# Reading a minibinder's interface with thioredoxin

The target is thioredoxin from Methanothermobacter thermautotrophicus.

Target sequence: MMKIQIYGTGCANCQMLEKNAREAVKELGIDAEFEKIKEMDQILEAGLTALPGLAVDGELKIMGRVASKEEIKKILS

Starting binder sequence: QRRAASRAVRRLYRRFRREIRRRAPRSGRYDRLIRAFVRLAEQALREPDPEEAARAIEEIFRAILRLLDA

The two are predicted to dock like this:
Amino acid sequence: MMKIQIYGTGCANCQMLEKNAREAVKELGIDAEFEKIKEMDQILEAGLTALPGLAVDGELKIMGRVASKEEIKKILS
Amino acid sequence: QRRAASRAVRRLYRRFRREIRRRAPRSGRYDRLIRAFVRLAEQALREPDPEEAARAIEEIFRAILRLLDA
Repeated sequence: MMKIQIYGTGCANCQMLEKNAREAVKELGIDAEFEKIKEMDQILEAGLTALPGLAVDGELKIMGRVASKEEIKKILS
Repeated sequence: QRRAASRAVRRLYRRFRREIRRRAPRSGRYDRLIRAFVRLAEQALREPDPEEAARAIEEIFRAILRLLDA
């Protein structure tokens, strides 16, 4: 099962990125588990220098922006 | 008074940046942590509420200190 990490401290941009990712997963019909990472030391350990972030199975794909649903669908394909 | 609070937050940021630089030897790992502090703190400084900005900057600073001590 695919795991998708959403990095962020709960800001509006973090929530929008999560929403777009959940919509992308639903439209693709894939089975995914979402993991929300809010702790700053974990964010730093993952190598982020800007928020929000999205990783797929621990591999960072998006940093510092709200990717569209369409871009996330391409990342997940 | 919000102007005074915003100046205080920027002074806090500059103090923390100096402290990280003082404690971190010049190496690739510590250079990344300094860059991370600068970039994340600059993003936090865009927060219009000075108390939220200060809290975010303090959280980043404490997390970096923990990583430097690990």

All structures and binding effects described here come from computation, not measurement.

## The contact faces of helices 2 and 3

Trial 1 changes the binder's leucine 40 to glutamate, glutamine 43 to proline and isoleucine 64 to tryptophan. Leu40 rests against target Thr49, Ala50 and Leu51, Gln43 hydrogen-bonds to the Leu51 backbone, and Ile64 grazes target Leu44. Is binding tightened or loosened?

Prediction: Greatly loosened, by the look of it, with no reliable bound arrangement. A charge in a nonpolar contact and a proline within a helix are both plausible causes.

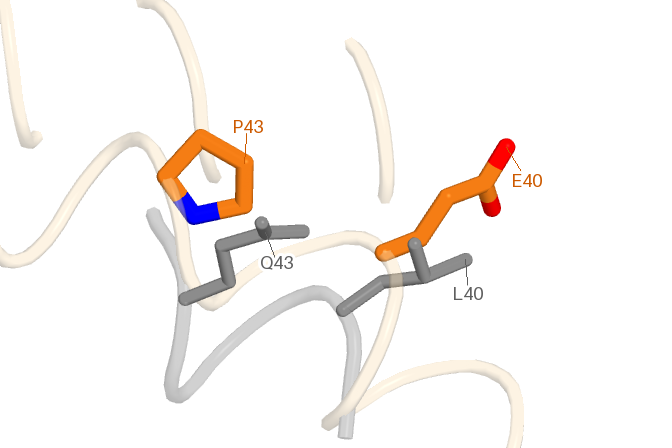
Leucine 40 to glutamate and glutamine 43 to proline, with old side chains gray and new ones orange; target residues, otherwise blue, are too distant to draw. In every panel, a dashed line is a polar contact in that particular model; the text goes by what most predictions agree on, which may be fewer bonds.

Trial 2 changes alanine 36 to histidine, arginine 39 to glutamine and leucine 40 to methionine. Ala36 skims target Leu44, Leu48 and Thr49, Arg39 leans on Thr49, and Leu40 covers Thr49 through Leu51. If only improvements are worth keeping, does this variant qualify?

Prediction: It doesn't; expected binding goes down, and the binder's placement becomes uncertain. Histidine and methionine may crowd the target loop around Thr49.

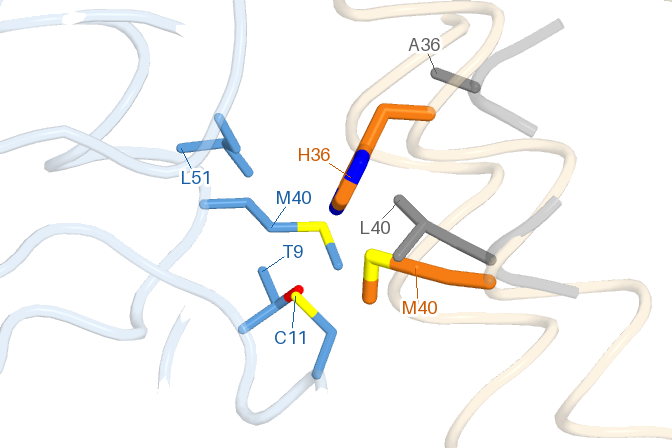
Leucine 40 to methionine and alanine 36 to histidine, with target Thr9, Cys11, Met40 and Leu51.

Trial 3 changes arginine 39 to histidine, isoleucine 60 to phenylalanine and leucine 67 to arginine. Arg39 meets target Thr49, Ile60 meets target Met40, and Leu67 lies against target Leu44 and Glu45. What is the likely effect?

Prediction: Likely a large loss in binding, with no dependable contacts to inspect. An aromatic ring and a charge may fit poorly where aliphatic side chains meet the target helix.

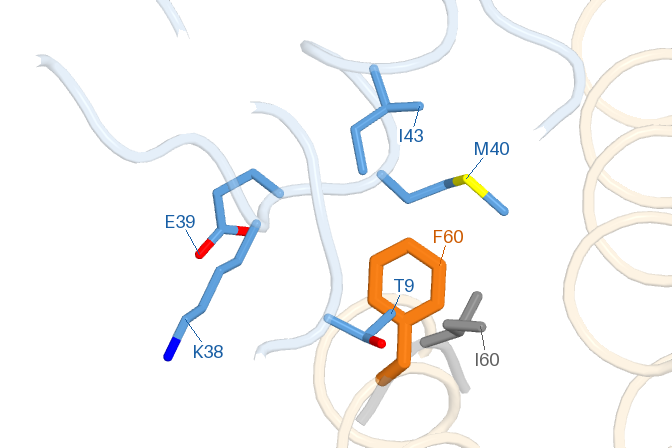
Isoleucine 60 to phenylalanine, with target Thr9, Lys38, Glu39, Met40 and Ile43.

## In and around the central patch

Trial 4 changes tyrosine 30 to glycine, isoleucine 64 to alanine and leucine 68 to isoleucine. Only Ile64 reaches the target, brushing Leu44. Does this compromise binding relative to the reference, the best design so far and still the starting sequence?

Prediction: No, it is a computed improvement, and all three substitutions enter the reference. Ala64 still brushes Leu44, and the other two make no lasting contact. A smaller residue at 64 may let helix 3 settle better, but its effect is not isolated.

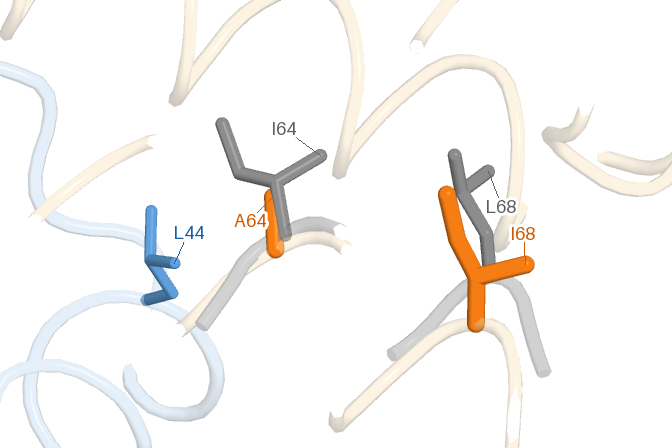
Isoleucine 64 to alanine and leucine 68 to isoleucine, with target Leu44.

Trial 5 changes serine 6 to arginine, alanine 44 to methionine and aspartate 69 to asparagine, at binder positions with no consistent target contact. Could this give a tighter hold?

Prediction: No, the modelled hold stays similar, and the reference stands. The new residues also stay off the target. Binder Arg35 gains contact with target Thr49, without evident benefit.

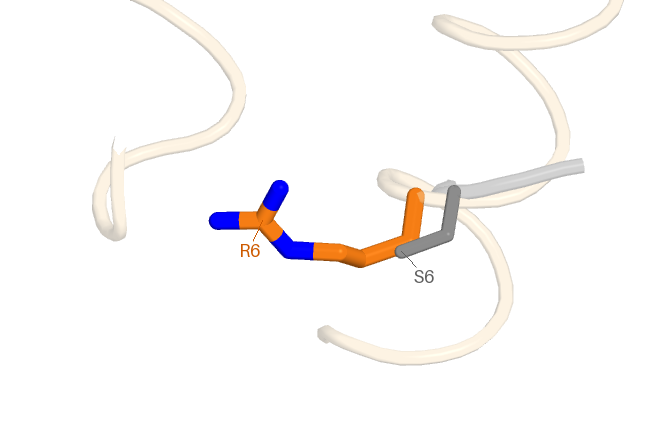
Serine 6 to arginine, with no target residue near enough to show.

Trial 6 changes leucine 40 to methionine and arginine 66 to asparagine. In the reference, Leu40 sits on target Thr49 through Leu51, and Arg66 forms a salt bridge with target Asp41. Does binding get worse or better?

Prediction: Much worse, most likely. The methionine keeps leucine's partners, adds target Met40, Ile43, Leu44 and Leu48, and makes a backbone-to-backbone hydrogen bond with Thr49. However, Asn66 hardly reaches Asp41, and binder Leu67 loses target Glu45. The missing salt bridge, an awkward methionine fit, or both may outweigh the wider contact.

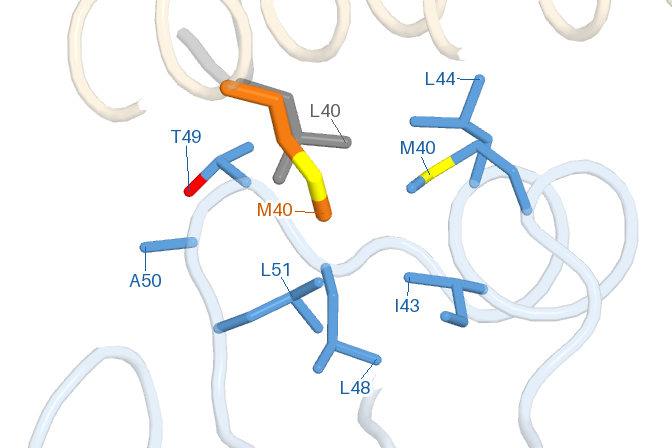
Leucine 40 to methionine, with target Met40, Ile43, Leu44 and Leu48 through Leu51.

Trial 7 changes arginine 3 to alanine and alanine 44 to methionine. Neither original residue touches the target steadily. Is binding tightened or loosened?

Prediction: Seemingly neither, so the reference stays. Binder Met44 just reaches target Leu51, while Gln43 loses the contact it has with target Ala50 in the reference. These shifts may be minor or may cancel.

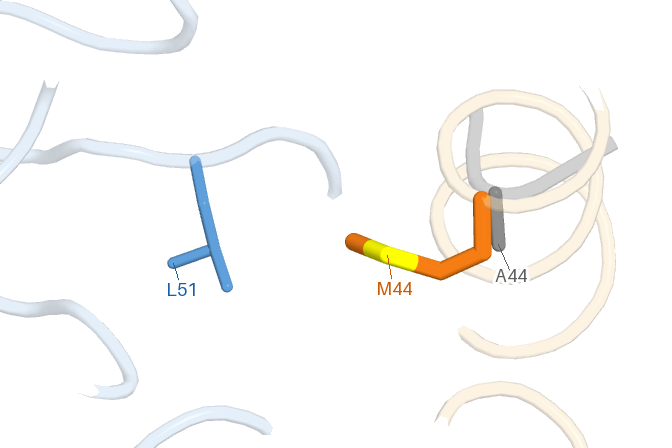
Alanine 44 to methionine, with target Leu51.

Trial 8 changes serine 6 to arginine, glutamate 42 to aspartate and glutamate 58 to asparagine, all at positions without regular target contact. Does this qualify as an improvement?

Prediction: It doesn't; predicted binding falls sharply. The new residues stay clear of the target, yet Gln43 loses target Ala50, Leu67 loses target Glu45, and Arg66 loses its bridge to target Asp41. Aspartate and asparagine favor helices less than glutamate does, so they may unsettle the helices carrying those contacts.

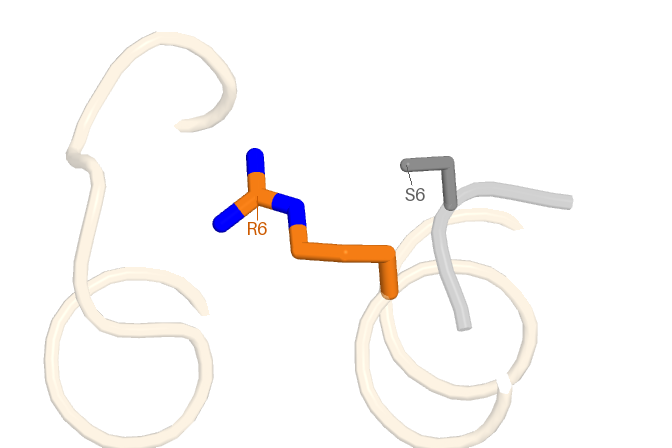
Serine 6 to arginine, with no target residue within drawing range.

Trial 9 changes phenylalanine 37 to tryptophan, isoleucine 60 to arginine and arginine 66 to lysine. Phe37 grazes target Leu44, Ile60 presses against target Met40, and Arg66 pairs with target Asp41. What is the likely effect?

Prediction: Likely a large loss, leaving no trustworthy bound structure. Placing a charge against the target's nonpolar Met40 is a reasonable suspect, though the other substitutions may contribute.

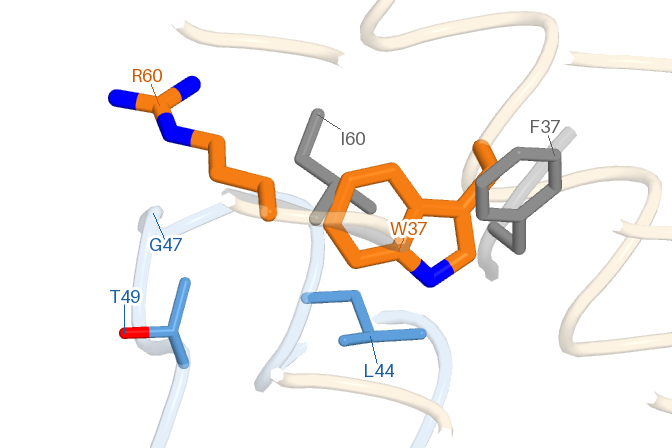
Isoleucine 60 to arginine and phenylalanine 37 to tryptophan, with target Leu44, Gly47 and Thr49.

Trial 10 changes glutamine 1 to serine at the binder's tip and glutamate 51 to alanine in helix 3. Neither has a steady target partner. Does this compromise binding relative to the reference?

Prediction: No, modelled binding improves, and both substitutions are carried forward. The new residues have no steady partners either, so the contacts do not explain the gain.

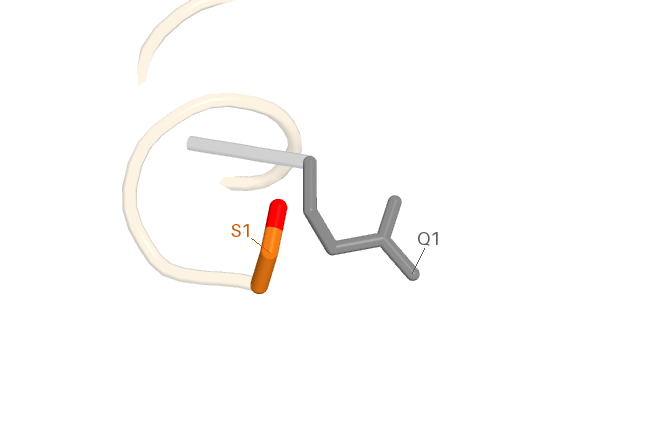
Glutamine 1 to serine, with no target residue close enough to appear.

## Facing the target's helix and loop

Trial 11 changes arginine 39 to aspartate, glutamine 43 to phenylalanine and alanine 63 to lysine. Arg39 contacts target Thr49, Gln43 lies against target Ala50 and Leu51 and bonds to the latter's backbone, and Ala63 nestles against target Met40 and Asp41. Could this give a tighter hold?

Prediction: No, a far looser hold is expected, with no well-defined complex. Phenylalanine's side chain cannot supply glutamine's hydrogen bond, and lysine may be too long for alanine's space.

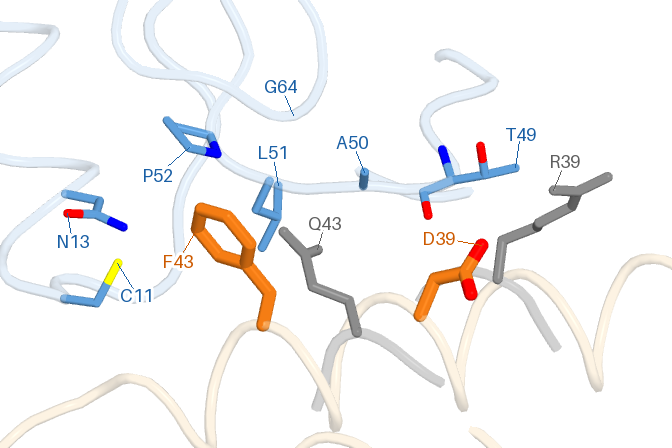
Glutamine 43 to phenylalanine and arginine 39 to aspartate, with target residues including Thr49, Ala50, Leu51 and Pro52.

Trial 12 changes leucine 40 to tyrosine and alanine 63 to tryptophan. Leu40 contacts the target loop from Thr49 to Leu51, and Ala63 contacts the target helix at Met40 and Asp41. Does binding get worse or better?

Prediction: Far worse, most likely, and the binder cannot be placed reliably. Large aromatic rings at these close contacts probably hold the surfaces apart.

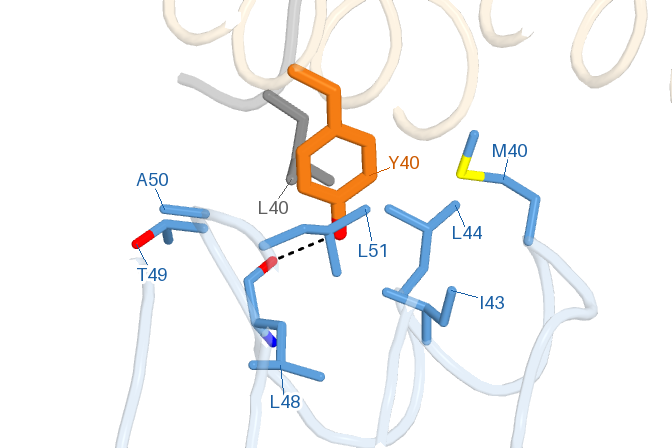
Leucine 40 to tyrosine, with target Met40, Ile43, Leu44 and Leu48 through Leu51.

Trial 13 changes isoleucine 34 to leucine, leucine 45 to isoleucine and alanine 64 to serine. Only Ala64 touches the target, lightly, at Leu44. Is binding tightened or loosened?

Prediction: Seemingly neither, and the reference is unchanged. Ser64 keeps the light touch, and the others remain out of contact. All three roughly preserve side-chain size, which may explain the tolerance.

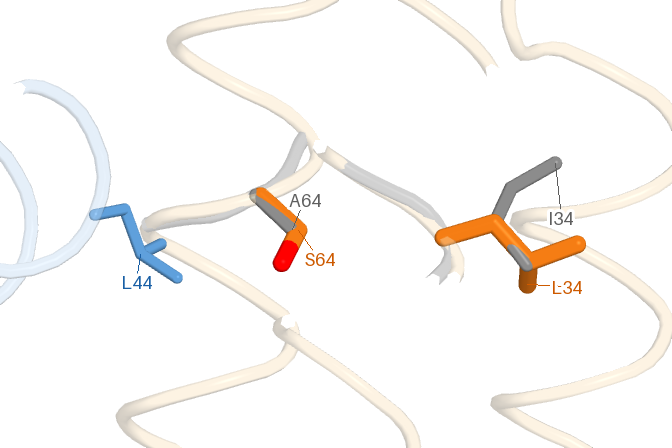
Alanine 64 to serine and isoleucine 34 to leucine, with target Leu44.

Trial 14 changes glutamine 43 to isoleucine, alanine 64 to isoleucine and leucine 67 to arginine. Gln43 engages target Ala50 and Leu51, Ala64 skims target Leu44, and Leu67 covers Leu44 and Glu45. Does this qualify as an improvement?

Prediction: It doesn't; computed binding drops steeply, and no credible bound arrangement emerges. Isoleucine cannot replace Gln43's hydrogen bond to the target backbone, and arginine probably suits target Leu44 less well than leucine does.

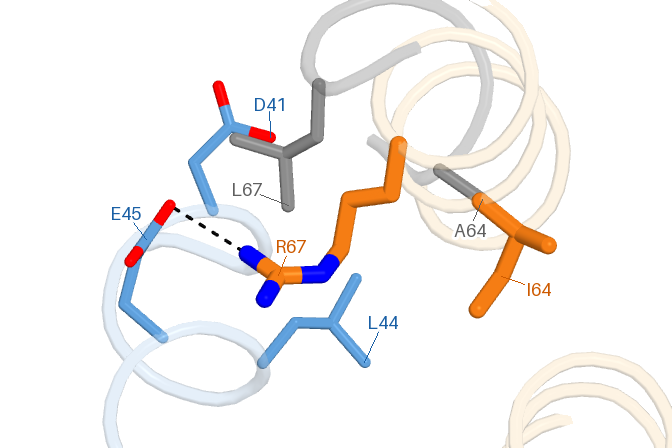
Leucine 67 to arginine and alanine 64 to isoleucine, with target Asp41, Leu44 and Glu45.

## The polar rim

Trial 15 changes alanine 4 to arginine, isoleucine 34 to leucine and glutamate 59 to arginine. Only Glu59 has a target contact, lying against Met40. What is the likely effect?

Prediction: Likely a loss in binding. Arg59 only grazes target Thr9 and Met40, and target Asp41 trades its contact with binder Ala63 for one with Leu67. This suggests a shift of helix 3, but does not identify which substitution is responsible.

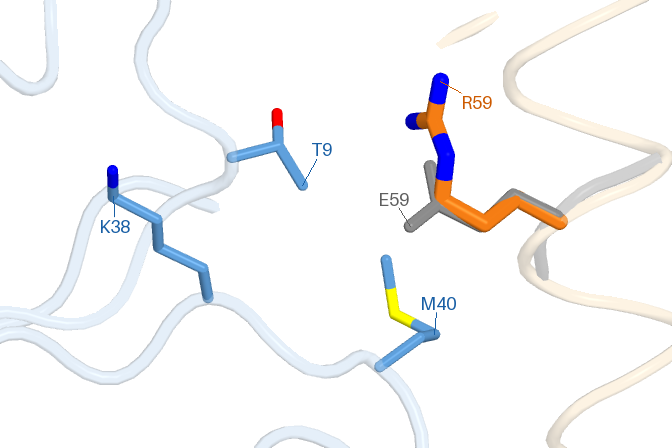
Glutamate 59 to arginine, with target Thr9, Lys38 and Met40.

Trial 16 changes arginine 39, glutamate 59 and leucine 67 each to asparagine. Arg39 rests on target Thr49, Glu59 on target Met40, and Leu67 on target Leu44 and Glu45. Does this compromise binding relative to the reference?

Prediction: Yes, it is expected to. Asn39 hydrogen-bonds to the Thr49 backbone, but Asn59 and Asn67 scarcely reach the old partners, and Gln43 loses target Ala50. Binder Arg32 now bonds to the target's Leu44 backbone and touches its Gly47, while binder Leu33 meets Leu44. These additions apparently fail to repay the lost packing.

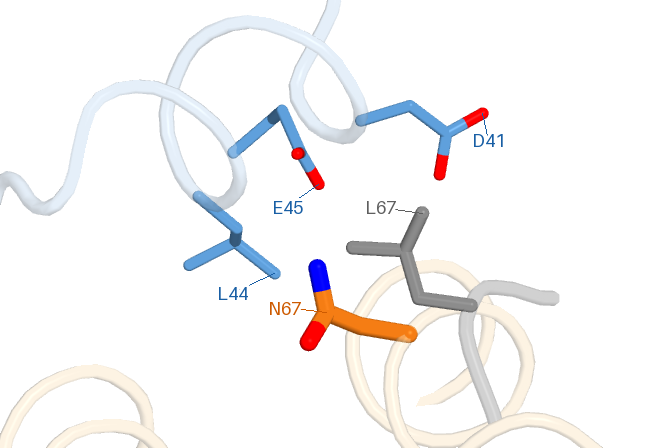
Leucine 67 to asparagine, with target Asp41, Leu44 and Glu45.

Trial 17 changes glycine 30 to alanine, arginine 35 to glutamate and glutamate 59 to arginine. Glu59 contacts target Met40, and the others have no steady partner. Could this give a tighter hold?

Prediction: No, the computed hold stays similar, and the reference is kept. Arg59 again grazes target Thr9 and Met40. Glu59's contact therefore looks dispensable, and the loss in trial 15 may depend on the accompanying substitutions.

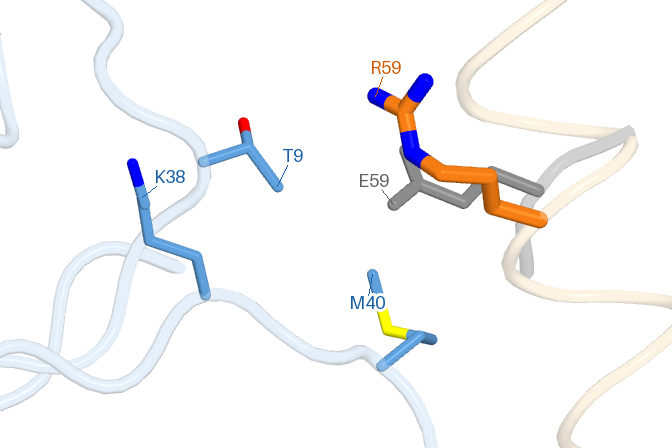
Glutamate 59 to arginine, beside target Thr9, Lys38 and Met40.

Trial 18 changes arginine 3 to alanine in helix 1, arginine 35 to aspartate in helix 2 and proline 48 to glutamine in a loop. None of the three contacts the target consistently. Does binding get worse or better?

Prediction: Much better, most likely, and all three join the reference. Asp35 lightly touches target Thr49, and the others remain out of contact, which hardly explains so large a gain. Reduced positive charge or an altered binder loop might help, but no single substitution can be credited.

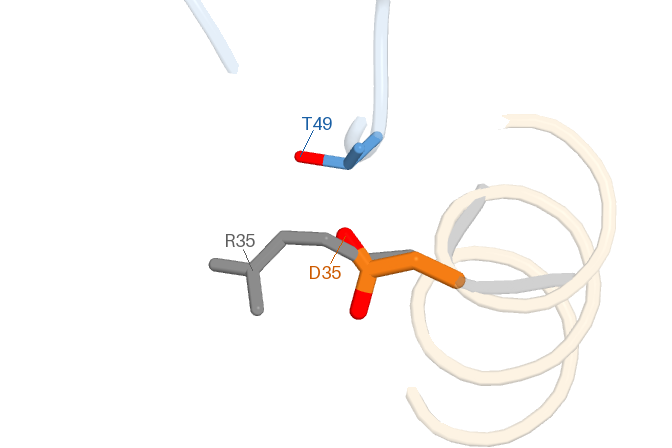
Arginine 35 to aspartate, with target Thr49.

Trial 19 changes aspartate 35 to glutamate, arginine 66 to histidine and leucine 67 to histidine. Asp35 brushes target Thr49, Arg66 bridges to target Asp41, and Leu67 lies on target Leu44 and Glu45. Is binding tightened or loosened?

Prediction: Loosened, by the look of it. Glu35 has no steady contact, and His66 hydrogen-bonds to Asp41. His67 keeps leucine's partners and adds a bond to the Asp41 backbone. Histidine, polar and mostly uncharged, may be a poor stand-in for both arginine's charge and leucine's nonpolar surface.

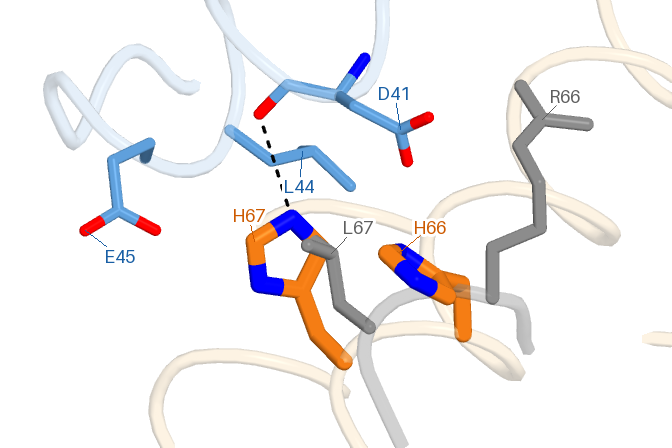
Leucine 67 to histidine and arginine 66 to histidine, with target Asp41, Leu44 and Glu45.

## The whole interface

The best design comes from trial 18 and is predicted to bind far better than the start. It carries Gly30, Ala64 and Ile68 from trial 4, Ser1 and Ala51 from trial 10, and its own Ala3, Asp35 and Gln48.

Final binder sequence: SRAAASRAVRRLYRRFRREIRRRAPRSGRGDRLIDAFVRLAEQALREQDPAEAARAIEEIFRAALRLIDA

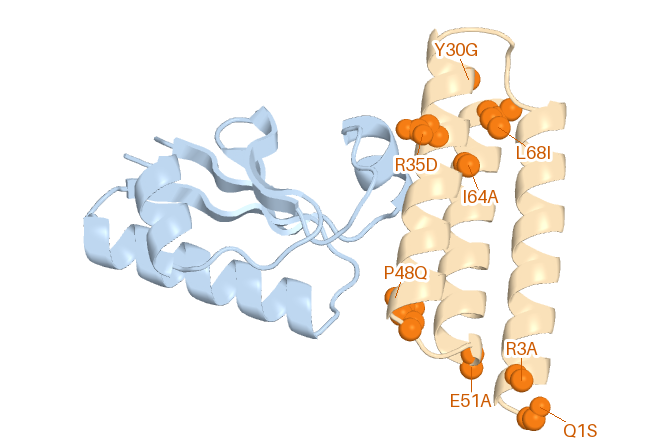
The final complex, with the target pale blue, the binder pale orange and side chains that differ from the start as orange spheres.

Against the target loop from Thr49 to Leu51, the predictions favor leucine at binder position 40, arginine at 39 resting on Thr49, and glutamine at 43 to hydrogen-bond with the Leu51 backbone. Against the target helix bearing Met40, Asp41, Leu44 and Glu45, they favor aliphatic Ile60 and Leu67, a small Ala63, and Arg66 for the salt bridge to Asp41. Binder position 64 accommodates a small alanine or serine, and position 59 appears more forgiving than its neighbors at the interface.

Because substitutions always come in groups, these preferences are inferences. Every predicted gain leaves the main contact residues intact and alters positions at the rim or beyond. The predictions disfavor aromatic bulk or charge at binder positions 40, 60 and 63, polar or charged replacements for Leu67, and giving up either Gln43's hydrogen bond or Arg66's salt bridge.